Nanobody variants against a group II intron maturase-specific domain

A tryptophan on a helix, offering its broad indole ring to a partner, marked the site on the target, a bacterial group II intron maturase-specific domain-containing protein. All structures and outcomes here were computed, and none was checked by experiment.

Target sequence: MKNRIRELTNRSNGWGNEYRALKLTQFIRGWVNYFGMADMKKLLKETDEWLRHKIRAIYWKEWKKAKTKYKELKALGVEQEKAWICANMRNGNWYCSGYFVLQTAFNNKKLRELGYPTFTEFYLKICEN

Starting nanobody: EVQLLESGGGEVQPGGSLRLSCAASGSTFSDYYLSWYRQAPGKQREWVSTINTNGDTYYAESVKGRFTISRDNAKNTLYLQMSSLRAEDTAVYYCARIRRDYDHPDRMEFYWGQGTLVTVKP

Modelled complex:
Amino acid sequence: MKNRIRELTNRSNGWGNEYRALKLTQFIRGWVNYFGMADMKKLLKETDEWLRHKIRAIYWKEWKKAKTKYKELKALGVEQEKAWICANMRNGNWYCSGYFVLQTAFNNKKLRELGYPTFTEFYLKICEN
Amino acid sequence: EVQLLESGGGEVQPGGSLRLSCAASGSTFSDYYLSWYRQAPGKQREWVSTINTNGDTYYAESVKGRFTISRDNAKNTLYLQMSSLRAEDTAVYYCARIRRDYDHPDRMEFYWGQGTLVTVKP
């Protein structure tokens, strides 16, 4: 499971974000349908948190320059002072993508609006049926 | 040891212009982020503008298009050109010299000036 997610979320694989979301959806739906007979709610919730962190890291890398990061953070609703401070961090992509400001701005609702799937959503659909 | 001295404040009519300056003694500006903040009576200090070490500029939405931040590293001086001033711009304006906190990479270390008063008369 995690190795396939690492492949699909590889920042150097040359994929556009829309194509990546499609491939993630196909994998997650298939995986949950195949394995969803076990009680895995806690595992899948933790896996979703890790997956969201990977997705945020892709966006952080794509923005590249501090000025672009500032504009994107403001567009996501980050308060402007916090936005310039966060945008000028010189930490690695993984640290910045886990930072609370980016987690708040790129929240679960926003990621759903962009078309990104979760394991938990497909699991709960199976449990309802 | 380091002292930041703001100047250029004063009283101005709405729509008028002022140029604020901040001179540093005891250190160079070239390795620092530089910012203007302001504090109106009864309010918390708010961010106005920043210029980073690469010369990139950032502005609060309330001042964007009206204020211009610049720096002269040779003169060790930070500027804020203010135009189209409004009553809402009345505040004490503070210069800040800023560097990244290496122990807390998500934070900046701020060193503040004493402030210069800008009053926009009704």

Numbering runs sequentially along each chain, not by an antibody scheme. The tryptophan, W84, lay on a helical surface with target residues K67, Y70, K74, Q80, E81 and N88, beside a loop carrying M89, R90 and N91. Each variant was made from the best design so far, called the template, and compared with it.

The first mutation, T50→I in CDR2, replaced a threonine that rested against target W84. It was predicted to weaken binding severely. The nanobody could not be placed reliably, leaving no new contacts to read. Possibly the extra bulk on a side chain branched close to the backbone fitted poorly against the indole.

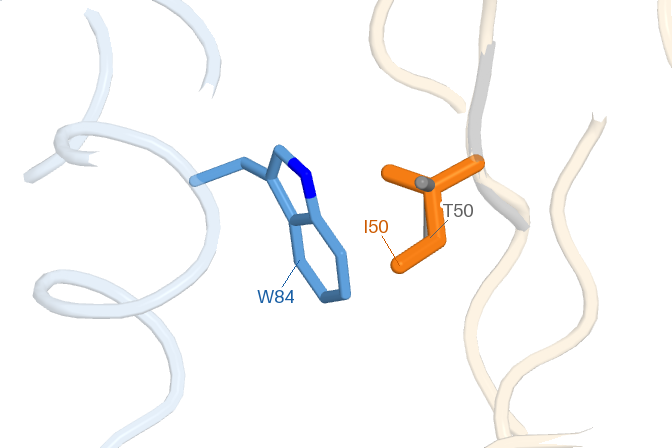
T50→I laid onto the template's pose, with the old side chain in gray, the new one in orange and target W84 in blue. Each close-up shows one of several predicted models, with close polar atoms joined by dashes; a bond that most other predictions lack is treated as absent in the text.

In CDR3, D106→G removed an aspartate that lay against target Y99. The modelled interface improved, and this variant became the template. G106 hydrogen-bonded to Y99 through its backbone, while binder Y33 gained contact with target W84 and binder P105 with target Y95. Glycine's flexibility may have let the loop settle closer.

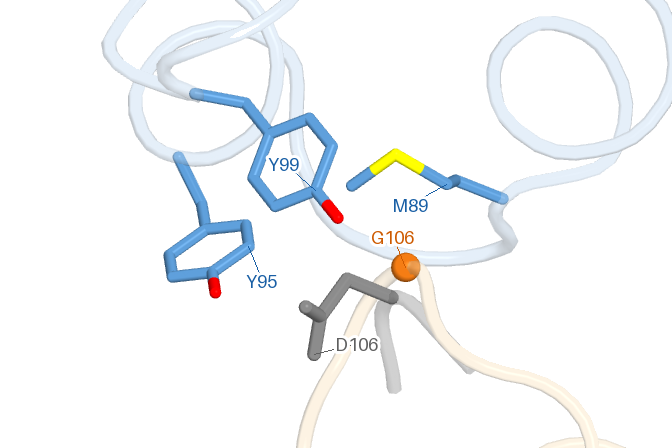
D106→G with target M89, Y95 and Y99.

Two CDR2 mutations came together, T50→M and Y58→F. The threonine had touched target W84, and the tyrosine had touched K67, Y70, W84 and N88, with a hydrogen bond to N88. The pair ranked higher, and both were carried forward. M50 reached W84 and N88, while F58 lay against A66, K67, Y70 and N88 without the hydrogen bond. Target W84 also gained binder F110 as a partner and lost Y33. Flexible methionine may have moulded to the indole as isoleucine could not, but neither mutation was tested alone, so neither can take the credit.

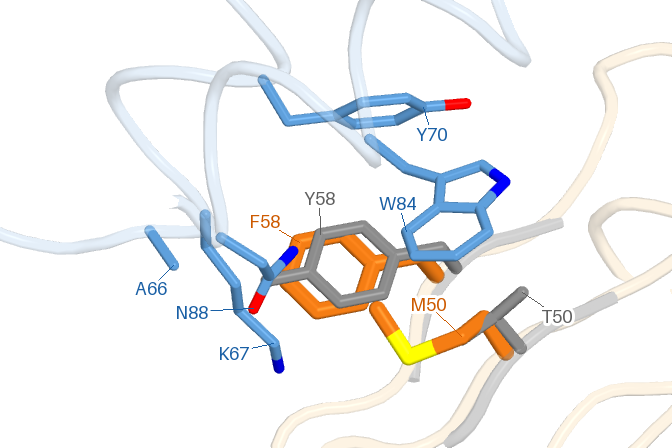
T50→M and Y58→F with target A66, K67, Y70, W84 and N88.

Y59→A took the ring from a CDR2 residue whose backbone hydrogen-bonded to target Y70. The change was predicted to be harmless but no gain, so the template kept Y59. Alanine made the same bond, which probably explains why the side chain mattered little.

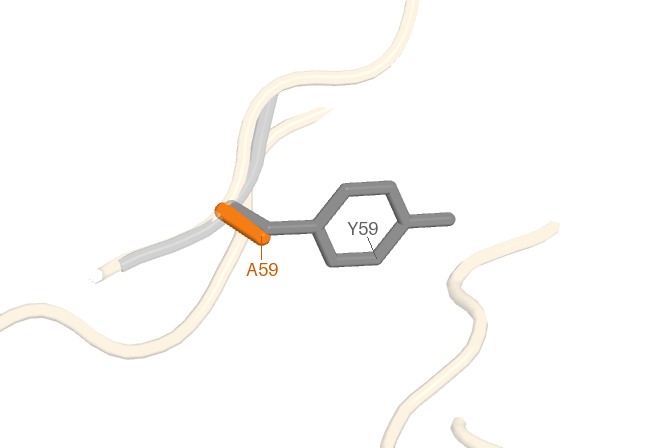
Y59→A, with no target residue near enough to be drawn.

In CDR1, Y33→R replaced a tyrosine that by now leaned on target N88 and hydrogen-bonded to its backbone and to R90. This variant scored far below the template. No dependable binding geometry emerged, though a positive charge placed near R90 was a plausible cause.

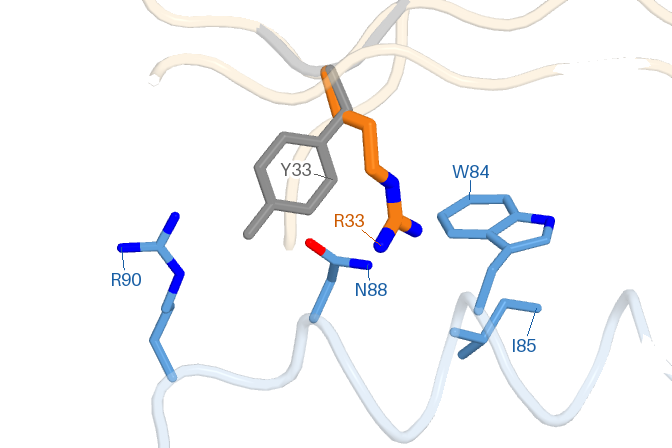
Y33→R laid onto the template's pose, with target W84, I85, N88 and R90.

The next variant combined N52→Q in CDR2 with R100→S in CDR3. The asparagine had hydrogen-bonded to target N88, and the arginine had lain against target R90. Predicted binding weakened sharply, and the pair was dropped. The complex was too uncertain to interpret. A longer amide might have misplaced the hydrogen bond, or serine might have left R90 uncovered, but the effects could not be separated.

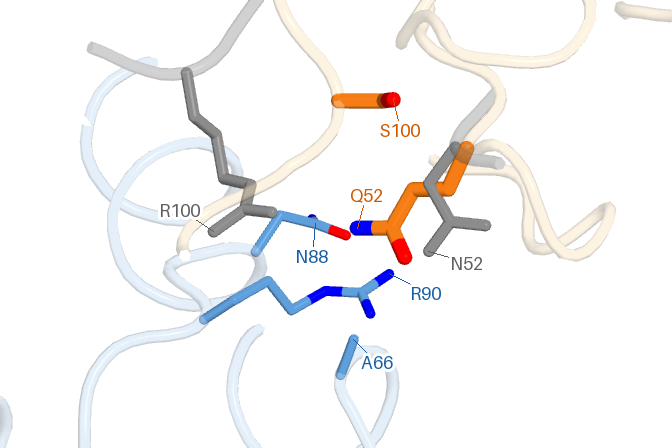
N52→Q and R100→S laid onto the template's pose, with target A66, N88 and R90.

N52→S changed only the asparagine that bonded to target N88. It ranked far lower than the template. Serine merely grazed N88, and although the backbone of binder P105 gained a hydrogen bond to target Y95, binder E61 and F110 lost their packing against K74 and W84, respectively. Serine was probably too short to keep a bond that helped position the wider interface.

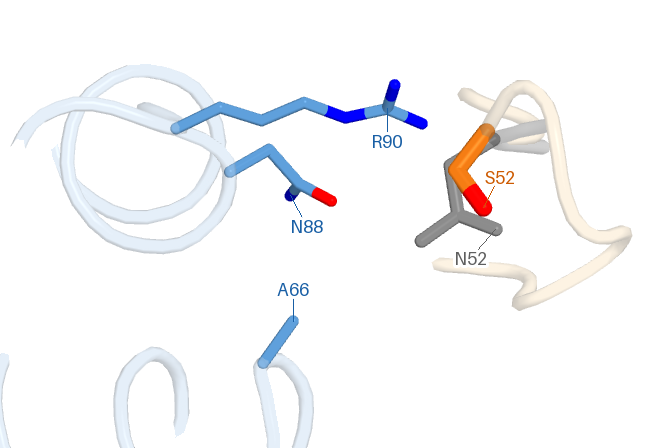
N52→S with target A66, N88 and R90.

P105→I exchanged a CDR3 proline that touched target N91 and Y95. The ranking hardly moved, and proline stayed. Isoleucine met M89, Y95 and Y99, apparently trading one patch of packing for another of similar worth.

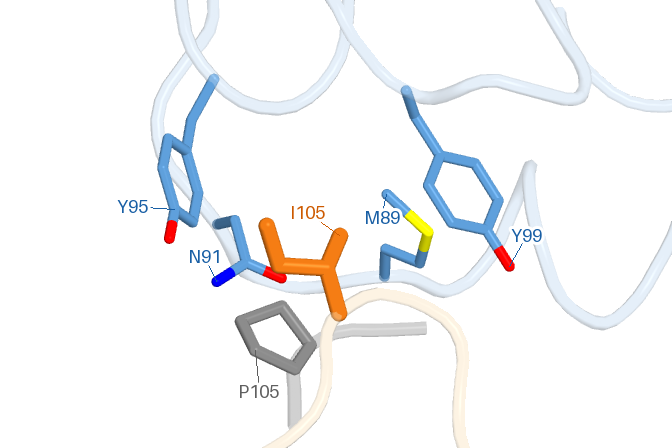
P105→I with target M89, N91, Y95 and Y99.

Y33→L put an aliphatic side chain in place of the tyrosine bonded to target R90 and the N88 backbone. The variant scored about level with the template and was not adopted. Leucine only brushed W84 and N88, and binder M108 lost its contact with W84. The contacts did not explain why these losses cost so little.

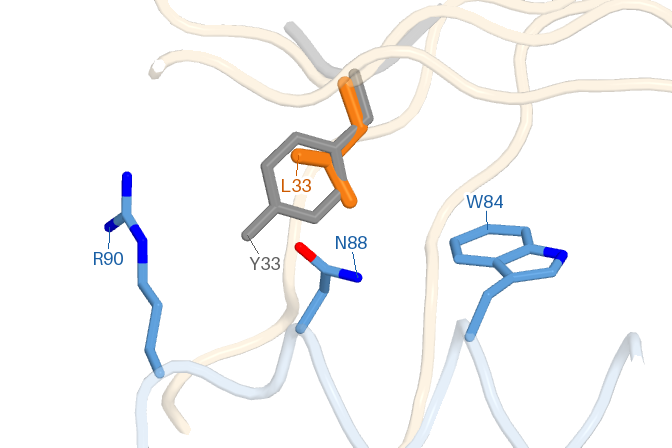
Y33→L with target W84, N88 and R90.

R100→Y replaced the CDR3 arginine lying against target R90. It was predicted to strengthen binding and entered the template. Y100 spread across target M89, R90 and N91 and hydrogen-bonded to N91, while binder Y102 picked up R90 and binder M108 picked up N88. A neutral aromatic ring likely suited this loop because it could lie beside the arginine without charge repulsion while still offering a polar hydroxyl.

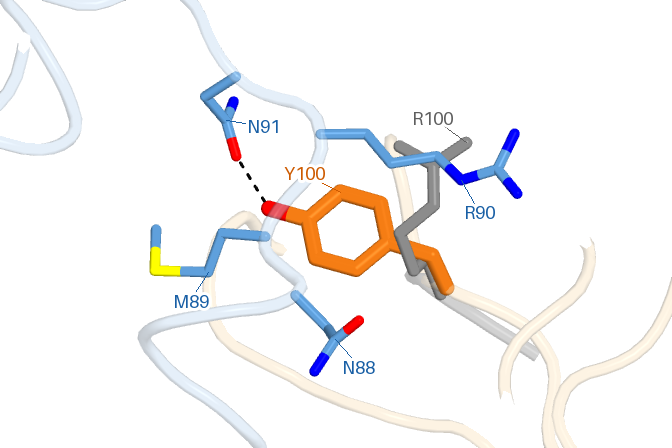
R100→Y with target N88, M89, R90 and N91.

On this template, Y33→Q replaced a ring that both packed against and hydrogen-bonded to target N88 and R90. The modelled interface deteriorated, so tyrosine remained. Glutamine made only glancing contact with W84, N88 and R90. Binder Y100 lost its R90 packing and N91 bond, and binder W47 lost target Y70. New hydrogen bonds, from Y100 to the target's I85 backbone and from the P105 backbone to target Y95, did not compensate. Taken with leucine and arginine, this suggested that hydrophobic character mattered more at position 33 than hydrogen bonding.

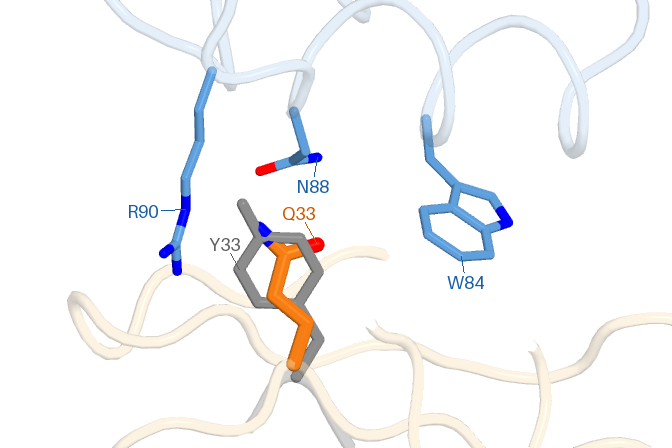
Y33→Q with target W84, N88 and R90.

F110→I removed a CDR3 ring that touched target W84. The predicted effect was neutral, and the template was unchanged. Isoleucine found no lasting partner, and binder M108 slipped off target N88, so both contacts seemed dispensable.

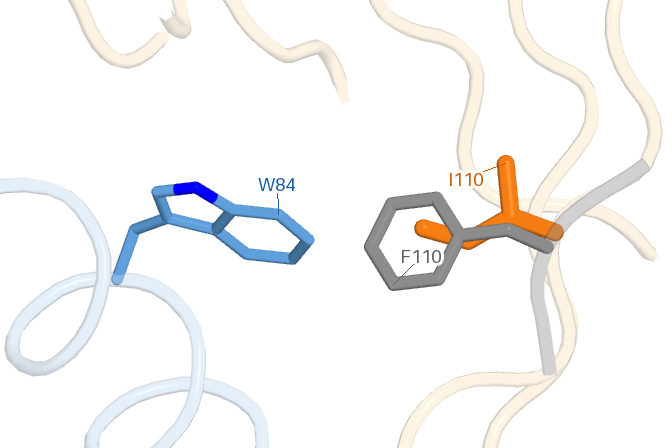
F110→I with target W84.

N52→L and Y100→T were made together, replacing the asparagine bonded to target N88 and the tyrosine covering M89, R90 and N91. The combination was predicted to be very harmful and was set aside. It gave no trustworthy arrangement of the two chains. Leucine cannot make a side-chain hydrogen bond and threonine has much less reach than tyrosine, so either or both could have been responsible.

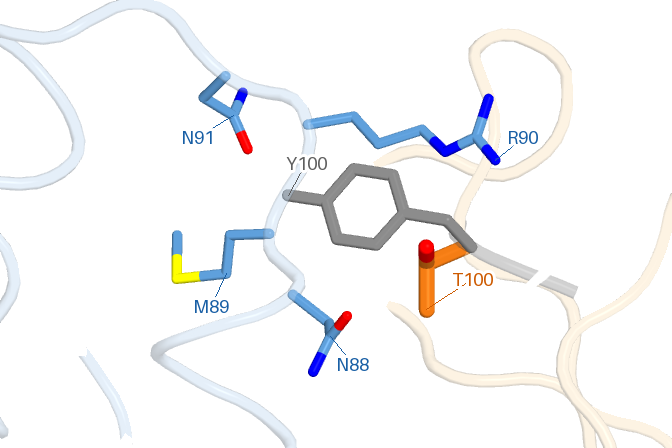
Y100→T laid onto the template's pose, with target N88, M89, R90 and N91.

M50→R introduced a charge where methionine had nestled against target W84 and N88. The variant ranked far below the template. Its placement on the target was uncertain, but burying a guanidinium group in a largely nonpolar contact would be expected to be costly.

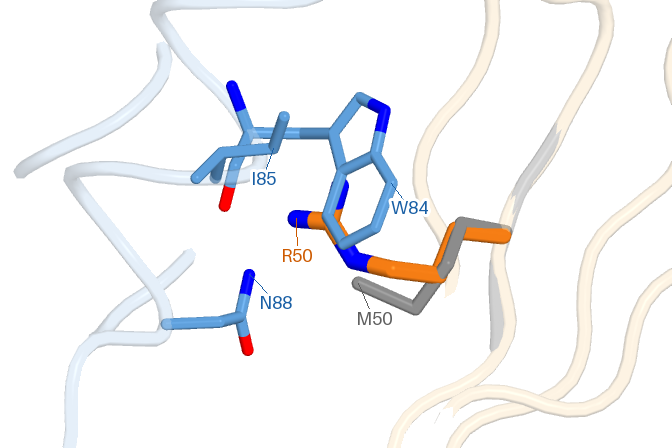
M50→R laid onto the template's pose, with target W84, I85 and N88.

Y102→F took the hydroxyl from a CDR3 tyrosine resting on target R90. Predicted binding was essentially unchanged, and tyrosine was retained. Phenylalanine kept the contact, suggesting that the ring sufficed.

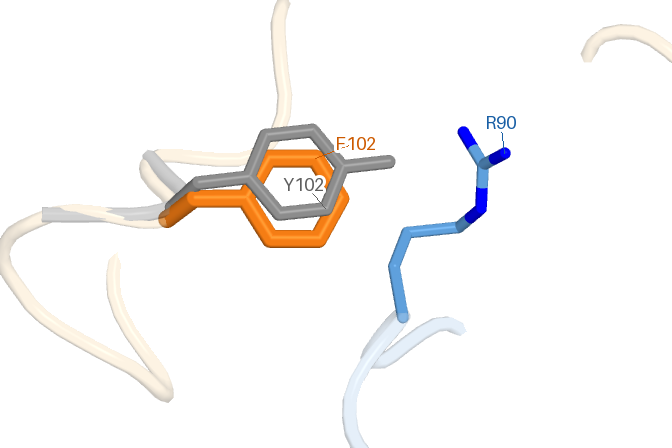
Y102→F with target R90.

The best design overall carried T50→M, Y58→F, R100→Y and D106→G. It ranked far above the start, and its interface was predicted with moderate confidence.

Final sequence: EVQLLESGGGEVQPGGSLRLSCAASGSTFSDYYLSWYRQAPGKQREWVSMINTNGDTFYAESVKGRFTISRDNAKNTLYLQMSSLRAEDTAVYYCARIRYDYDHPGRMEFYWGQGTLVTVKP

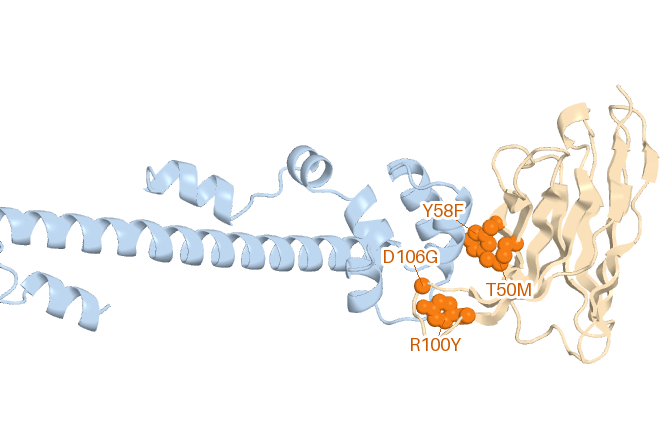
The final complex, with the target in pale blue, the binder in pale orange and the side chains that differ from the start as orange spheres.

The predictions favored a binder that surrounded target W84 and N88 with uncharged, mostly hydrophobic side chains and kept asparagine at binder position 52 for its hydrogen bond to N88. Methionine at 50 and phenylalanine at 58 were favored as a pair, and position 33 accepted tyrosine or leucine. In CDR3, the preference was for tyrosine at 100, against the target's R90 loop, and glycine at 106, beside target Y99. Binder framework residues Y37, W47 and E61 together engaged target Y70, K74, Q80, E81 and W84, but were never varied. Binder positions 59, 102, 105 and 110 each tolerated the one substitution tried. The predictions argued against arginine at 33, 50 or 100, glutamine at 33 and isoleucine at 50, and every variant that replaced N52, alone or with another mutation, ranked far lower.